Substitutions in a nanobody modelled against an MdoG domain protein

The target was a bacterial glucan biosynthesis periplasmic MdoG C-terminal domain-containing protein.

Target sequence: MPDQNPELGTVQATRTGIGGVVGQPRTYFSWRFAVDFSGGTLSMMDRHAGVEAVVSASRGEVELVSARPLHSINGFRAMFDLVPDDSTDPIDIRLYLRLGTQALTETWLYQYHPPAPEARPL

Starting nanobody binder, numbered sequentially like the target: DVQLVESGGGSVQAGGSLRLSCAASGKSFSIYIMGWFRQAPGKEREGVAAGFAESGSTYYADSVKGRFTVSLDNAENTVYLQMNSLKPEDTALYYCAAIVRHLDSPNPNDLRFYWGQGTQVTVSS

Folding the sequences together gives this model.
Amino acid sequence: MPDQNPELGTVQATRTGIGGVVGQPRTYFSWRFAVDFSGGTLSMMDRHAGVEAVVSASRGEVELVSARPLHSINGFRAMFDLVPDDSTDPIDIRLYLRLGTQALTETWLYQYHPPAPEARPL
Amino acid sequence: DVQLVESGGGSVQAGGSLRLSCAASGKSFSIYIMGWFRQAPGKEREGVAAGFAESGSTYYADSVKGRFTVSLDNAENTVYLQMNSLKPEDTALYYCAAIVRHLDSPNPNDLRFYWGQGTQVTVSS
């Protein structure tokens, strides 16, 4: 019997750093996440397929969300910036890639511990 | 539902050629993406090549680029894989795969994924 569920891509790497737009003054703190996914049905996809990243966070705001092919791993790099609230409480983040209604990857789960507001670079 | 049926597998000497085909049949669907995966013993399944029905673009794994050619016949809901200059490393079970739109669905983004049963390709030295 044919398997109707796609083979899901998996996380290959997680990288983080300071958010913002290069060459512009920073007016608020944000933290950038880059998450690489590969495998499964992602290897059938290209830029024109309409792959999108779905991100949610328990606190703060998510911005600058993207998903782009990363040819070196035959996969995709998802990126987003997190703008934490004024709390130092942990922020739970979820991310996966989809095509239409069809999930293409496992869900990446991450707990971010923001620094105290006075310690944030701005 | 949609059913995928592969054919064209077999045994060939290194340097030889094979052509795989896979036809999709079913009710009220159109092909969105159709392509090929392969799995060698002890290895994970990997994507080989795919065709995009709407754009006409194609994808190839680096290991097969220049040797394999995928083509998609939208009118016949059939994908082909022409495999030239075959190497023993190409030995694997080759699966057809499709992402289709169901035309009777109220959701225009109702895309569903289907696998074929696989066809064996064996390349001897």

All structures and outcomes described here were computed with a structural model and remain unverified by experiment.

The first variant carried I33V/L111G/F113L/Y114F, which would probably compromise binding relative to the starting design. In the binder, Ile33 of CDR1 had rested against target Met45, while in CDR3 Leu111 met target Leu99, Phe113 met target Pro6 and Thr41, and Tyr114 met target Gln4. Every replacement was smaller, so lost packing was a plausible cause, but the variant could not be placed reliably on the target. The starting sequence remained the working design.

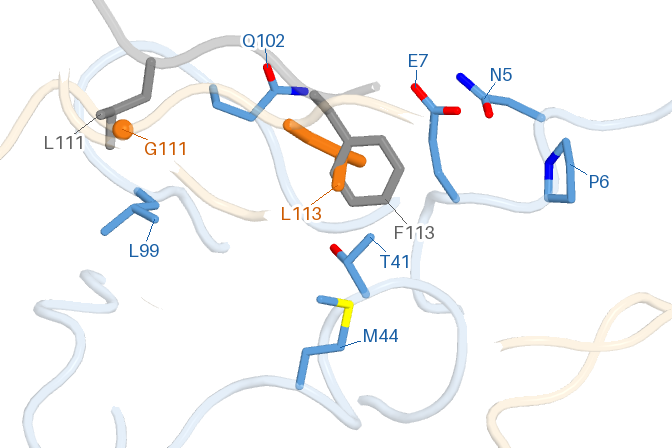
F113L and L111G near target Pro6, Thr41 and Leu99, with old side chains in gray, new ones in orange and target residues in blue. These views use one predicted model apiece and draw its polar contacts as dashes; the description keeps to bonds found in a majority of the models.

The predicted effect of S57N/D110S was a reduction in binding. The binder's Ser57, in CDR2, had hydrogen-bonded to target Asp46, whereas its Asp110, in CDR3, only grazed target Thr101. Asparagine can also donate a hydrogen bond, but its longer reach may have suited the site poorly. With no dependable model of the complex, the two effects could not be separated.

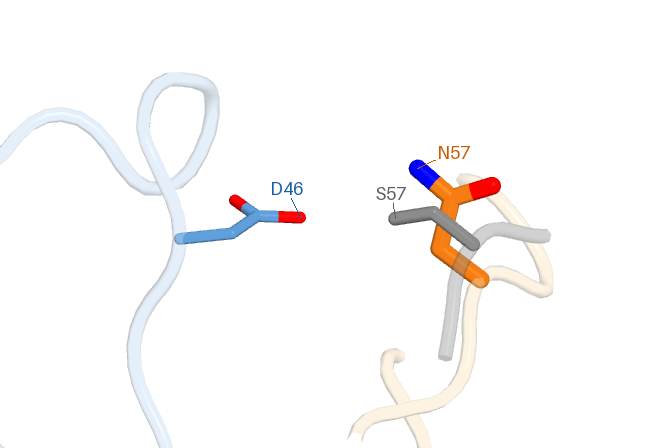
S57N beside target Asp46.

With Y32I/I33L/S105G/N107D, the binder was expected to hold the target far more avidly. Its Tyr32 had hydrogen-bonded to the backbone of target Ala49 and packed against target Leu99; Ile32 kept only a light touch on Leu99. Binder Leu33 brushed target Met44 and Met45, where isoleucine had packed against Met45. In CDR3, position 105 had no lasting contact before or after, and position 107 still skimmed target Thr101.

The gains appeared elsewhere in the binder. Ser55 formed a hydrogen bond to target Asp46, the Leu111 backbone formed one to target Thr101, and Phe113 reached target Asn5, although Arg45 lost its packing against target Glu7. The loops may have settled into a better fit, but no single substitution could be credited. All four were carried into the working design.

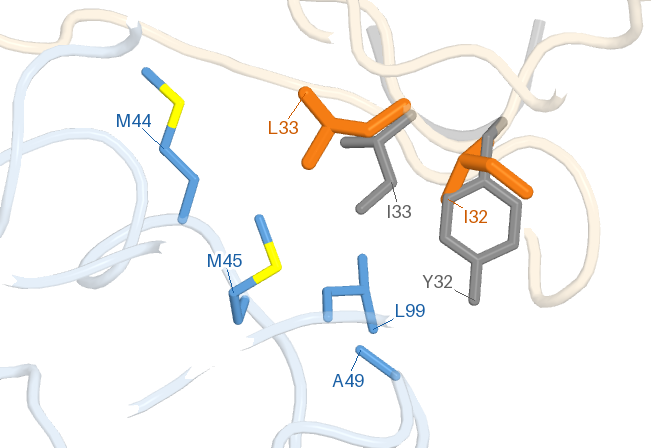
I33L and Y32I with target Met44, Met45, Ala49 and Leu99.

F52D/S57A/F113N/Y114H was predicted to be strongly affinity-reducing. The ring of binder Phe52, in CDR2, had covered target Met44, Met45, Asp46 and Ala49, and that of Phe113 had lain against target Asn5, Pro6, Thr41 and Gln102. Both gave way to small polar groups, with Asp52 bringing a negative charge toward target Asp46. Ala57 could not supply the serine's hydrogen bond to that aspartate, while binder Tyr114 had only just reached target Gln4. Several of these changes could have explained why no convincing complex emerged.

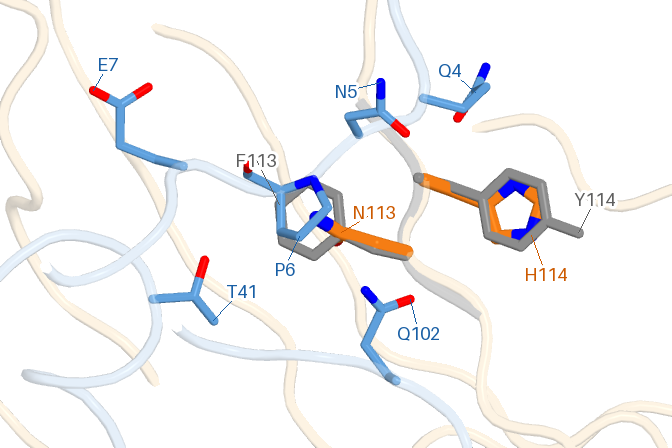
F113N and Y114H, overlaid on the earlier design's pose, near target Gln4, Pro6 and Gln102.

Computed affinity after L33S/A50L/F52Y/Y59D stood far below that of the working design. Binder residues 33, 50, 52 and 59 had all bordered target Met44, with Ala50 packed against it and Tyr59 also covering target Ser43. Serine and aspartate offered that methionine little nonpolar surface, and leucine at position 50 may have crowded it. The variant's placement was too uncertain to confirm either idea.

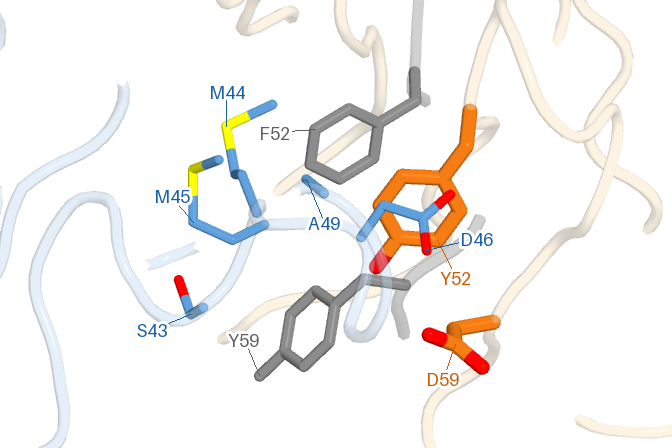
F52Y and Y59D around target Ser43, Met44, Met45 and Asp46.

Made alone, F52Y would probably impair binding severely. It added only a hydroxyl to the binder ring that lay across target Met44, Met45, Asp46 and Ala49, yet the model no longer found a trustworthy binding arrangement. The site may have lacked room for the extra atom, or a partner to repay the cost of burying it. This substitution could by itself have accounted for the preceding result.

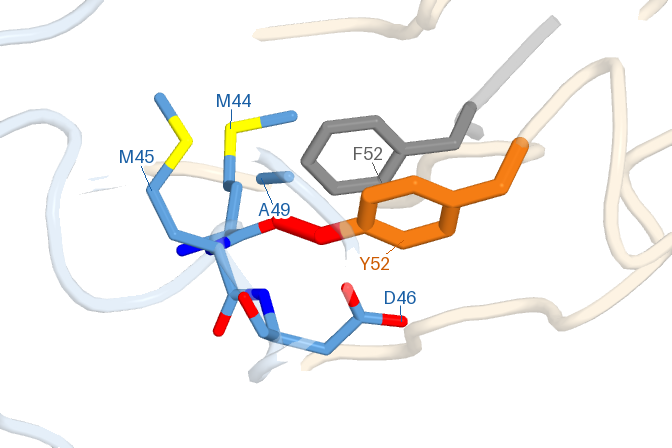
F52Y with target Met44, Met45, Asp46 and Ala49.

Judged against the working design, the modelled effect of F113I was a large loss of binding. Binder Phe113 had packed against target Asn5, Pro6, Thr41 and Gln102, and its backbone had hydrogen-bonded to Gln102. Isoleucine preserved the hydrophobic character but gave no well-defined complex. Shape therefore seemed important, since a flat aromatic ring can lie against a proline in a way that a shorter, branched chain cannot.

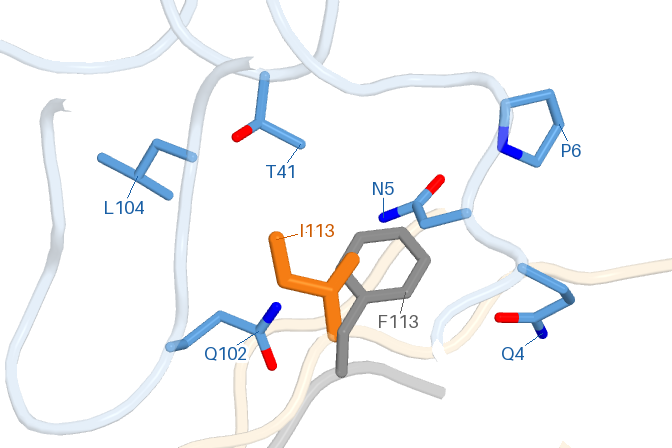
F113I near target Asn5, Pro6, Thr41 and Gln102.

With F52L, the model suggested that the binder might well bind more avidly. Leucine retained the packing against target Met45 and Asp46 and gave up that against Met44 and Ala49, while binder Leu33 now settled firmly onto Met44. A smaller nonpolar residue may have let its neighbor approach more closely, which agreed with the poor showing of the larger tyrosine. Leu52 joined the working design.

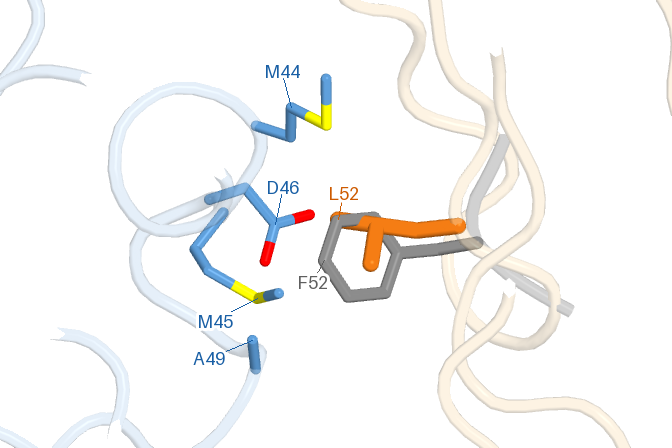
F52L with target Met44, Met45, Asp46 and Ala49.

The prediction for Y59K/D107E/N109F/F113V was a sharp fall in affinity. The binder lost the Tyr59 ring from target Ser43 and Met44, and the Phe113 ring from target Asn5, Pro6 and Gln102. Its Asn109 had been hydrogen-bonded to target Thr101 through the backbone, and a bulky replacement may have disturbed that geometry; Asp107 had scarcely met the same threonine. No reliable structure resulted, though valine shared the shortcomings of isoleucine at position 113.

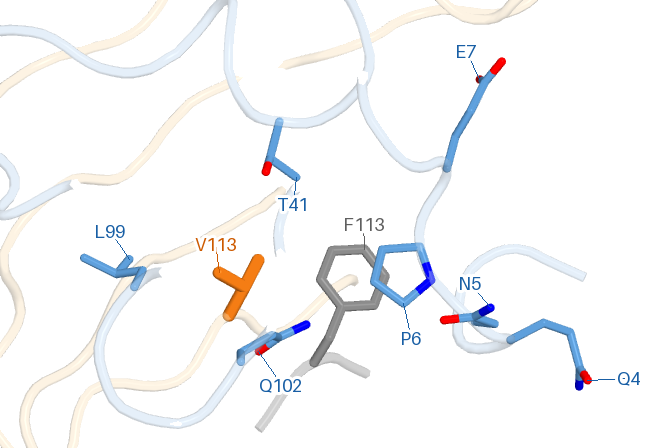
F113V near target Asn5, Pro6 and Gln102.

After I32W/I99K/D110L/F113A, predicted affinity lay well beneath that of the working design. Binder Ile32 and Asp110 had made only marginal contacts, with target Leu99 and Thr101 respectively. The binder's Ile99, in CDR3, had sat loosely among target Thr41, Met45, Leu99 and Leu104, largely nonpolar surroundings for a charged lysine. Alanine also removed the ring that had met target Pro6. Either change was a plausible cause, but the binding mode was left unresolved.

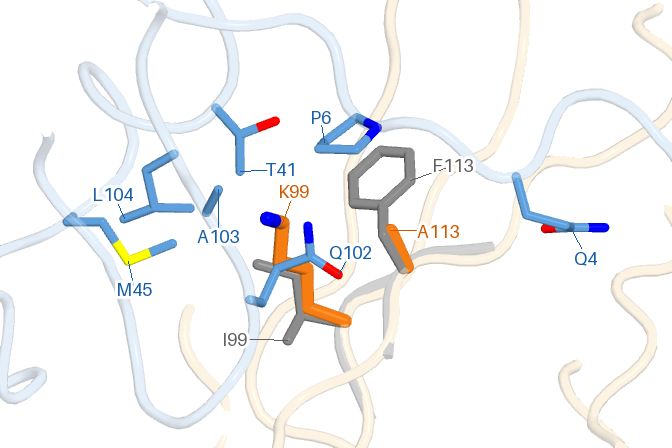
F113A and I99K, overlaid on the earlier design's pose, near target Pro6, Thr41, Met45 and Leu104.

If L52R were made, binding would probably be greatly compromised. Binder Leu52 had packed against target Met45 and Asp46. An arginine might in principle pair with the aspartate, but the model gave no credible complex in which it did. The long, charged side chain presumably fitted badly beside the methionine.

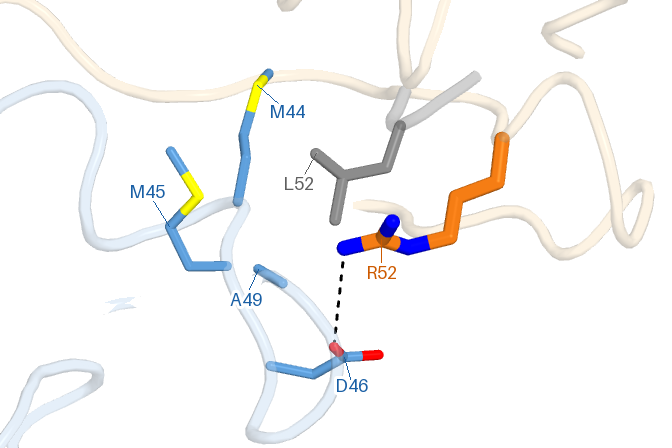
L52R beside target Met45 and Asp46.

The computed effect of L33R/L52M was a steep reduction in binding. Arginine put a charge where binder Leu33 had packed against target Met44. Methionine kept position 52 nonpolar but was longer and more flexible than the leucine that had met target Met45 and Asp46. The arginine seemed the harsher change, although neither was tested alone and the variant had no secure placement.

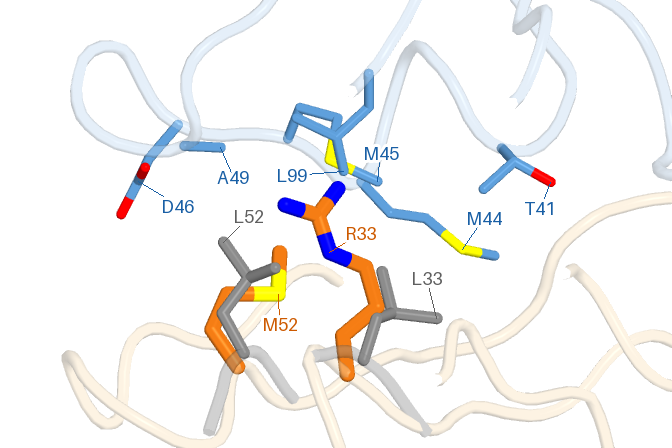
L33R and L52M, overlaid on the earlier design's pose, near target Met44, Met45 and Asp46.

With R112D, the binder was expected to bind much less avidly. Its Arg112, in CDR3, had made only glancing contact with target Gln102, yet reversing the charge left no dependable complex. So small a contact did not explain so large an effect. The arginine may have supported the loop's shape or contributed a useful positive charge.

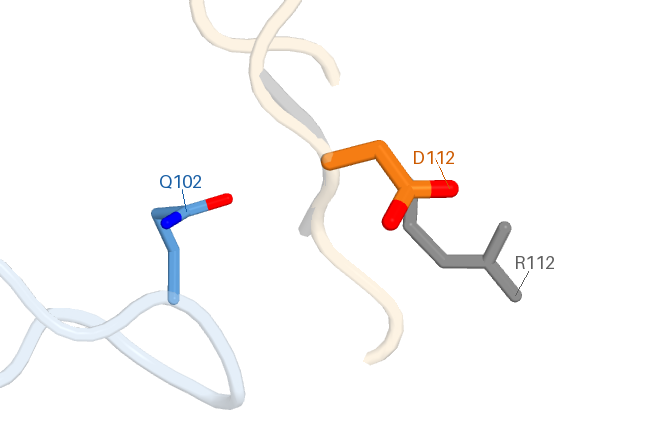
R112D, overlaid on the earlier design's pose, beside target Gln102.

R112N was also classed by the model as strongly affinity-reducing. Asparagine brushed target Gln102 just as arginine had, but other binder contacts shifted. Leu52 lost its packing against target Met45, Ser57 its packing against target Asp46, and Asn109 a backbone hydrogen bond to target Thr101, while framework Phe37 gained contact with target Thr41. Because a neutral replacement also fared badly, Arg112 appeared to help position the binder as a whole.

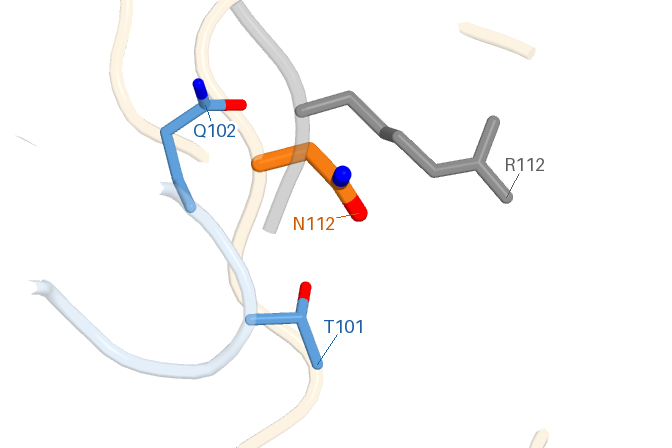
R112N near target Thr101 and Gln102.

Modelled affinity after I32Y stood far below that of the working design. This substitution exchanged the binder's Ile32, which only skimmed target Leu99, for the original tyrosine. That residue had once bonded to the backbone of target Ala49, but restoring it now gave no convincing complex. The ring may have been incompatible with the fit adopted since, so an earlier contact could not simply be added back.

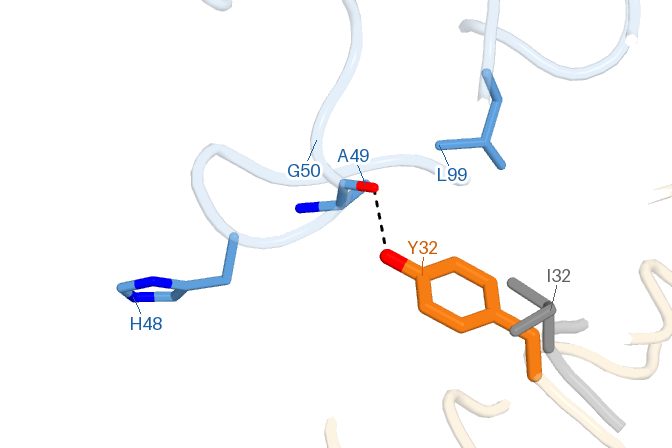
I32Y near target His48, Ala49 and Leu99.

The pair A50G/T58K would probably improve binding. In the binder's CDR2, Ala50 had packed against target Met44, which Gly50 touched only lightly, and neither threonine nor lysine at position 58 held a persistent contact. Binder Leu33 and Phe37 both gained packing against target Thr41. Removing a methyl group may have let the short target helix bearing Thr41 and Met44 sit deeper, although an indirect contribution from the lysine could not be excluded. Both substitutions entered the working design.

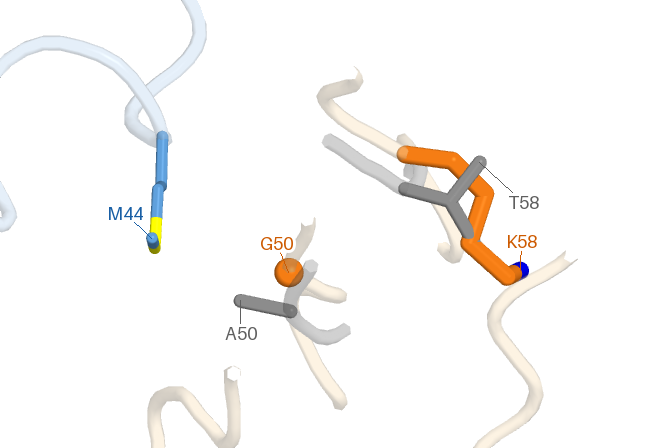
A50G and T58K, with target Met44.

In this new background, the predicted effect of L52R was a large reduction in binding. Binder Leu52 had still been packed against target Met45 and Asp46, and arginine again left the complex poorly defined. Any room freed at position 50 apparently did not help to accommodate it.

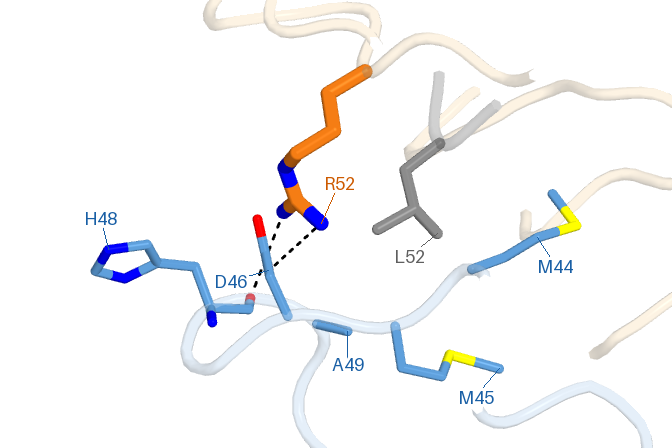
L52R near target Met44, Met45, Asp46 and His48.

With L33I/G50I/L52E/S55R, the binder was predicted to bind far less avidly. Ile33 changed the branching of the side chain that had met target Thr41 and Met44, and Ile50 added bulk beside Met44. Glu52 replaced nonpolar packing with a negative charge near target Asp46, while Arg55 removed the serine that had hydrogen-bonded to it. Crowding and repulsion were both plausible, but without a reliable structure their shares were unknown.

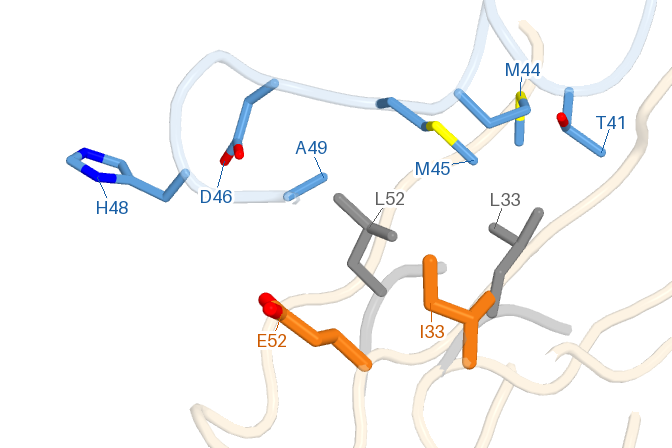
L52E and L33I near target Thr41, Met44, Met45 and Asp46.

The best design overall carried Y32I/I33L/A50G/F52L/T58K/S105G/N107D. It was predicted to bind far better than the starting nanobody, and its interface was modelled with confidence.

Final sequence: DVQLVESGGGSVQAGGSLRLSCAASGKSFSIILMGWFRQAPGKEREGVAGGLAESGSKYYADSVKGRFTVSLDNAENTVYLQMNSLKPEDTALYYCAAIVRHLDGPDPNDLRFYWGQGTQVTVSS

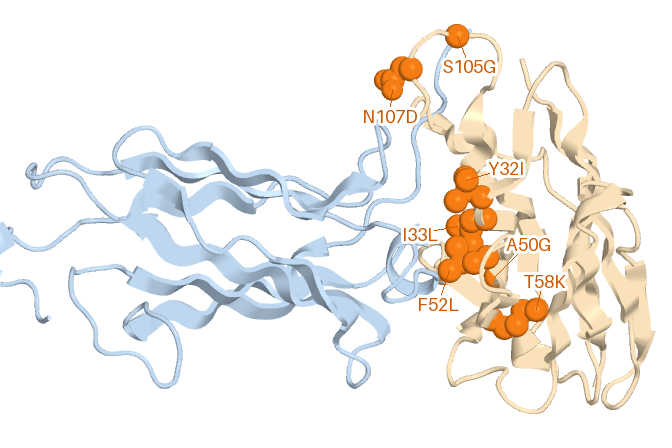
The whole final complex, with the target in pale blue, the binder in pale orange and side chains that differ from the start as orange spheres.

Around target Thr41, Ser43, Met44 and Met45, the predictions favored a close-fitting, mostly nonpolar surface made by binder Leu33, Phe37, Leu52 and Tyr59. Leucine was the best residue tried at position 52, and glycine at 50 was favored in company with Lys58. Target Asp46 was served by hydrogen bonds from two small binder residues, Ser55 and Ser57.

Along the target's Leu99 to Gln102 stretch, the models favored aliphatic packing from binder Ile99 and Leu111, together with backbone hydrogen bonds from Asn109, Leu111 and Phe113. Near the target's N-terminus, they favored the Phe113 ring against Asn5 and Pro6, supported by binder framework contacts from Trp115 to Gln4, Asn5 and Glu7, from Arg45 to Glu7, and from Asp1 to Met1.

The predictions argued against tyrosine or arginine at binder position 52, against giving up the ring at 113 and, less directly, against bulk at 50 or charge at 33 and 99. They also favored keeping Ile32 and Arg112, whose slight contacts understated the computed cost of replacing them.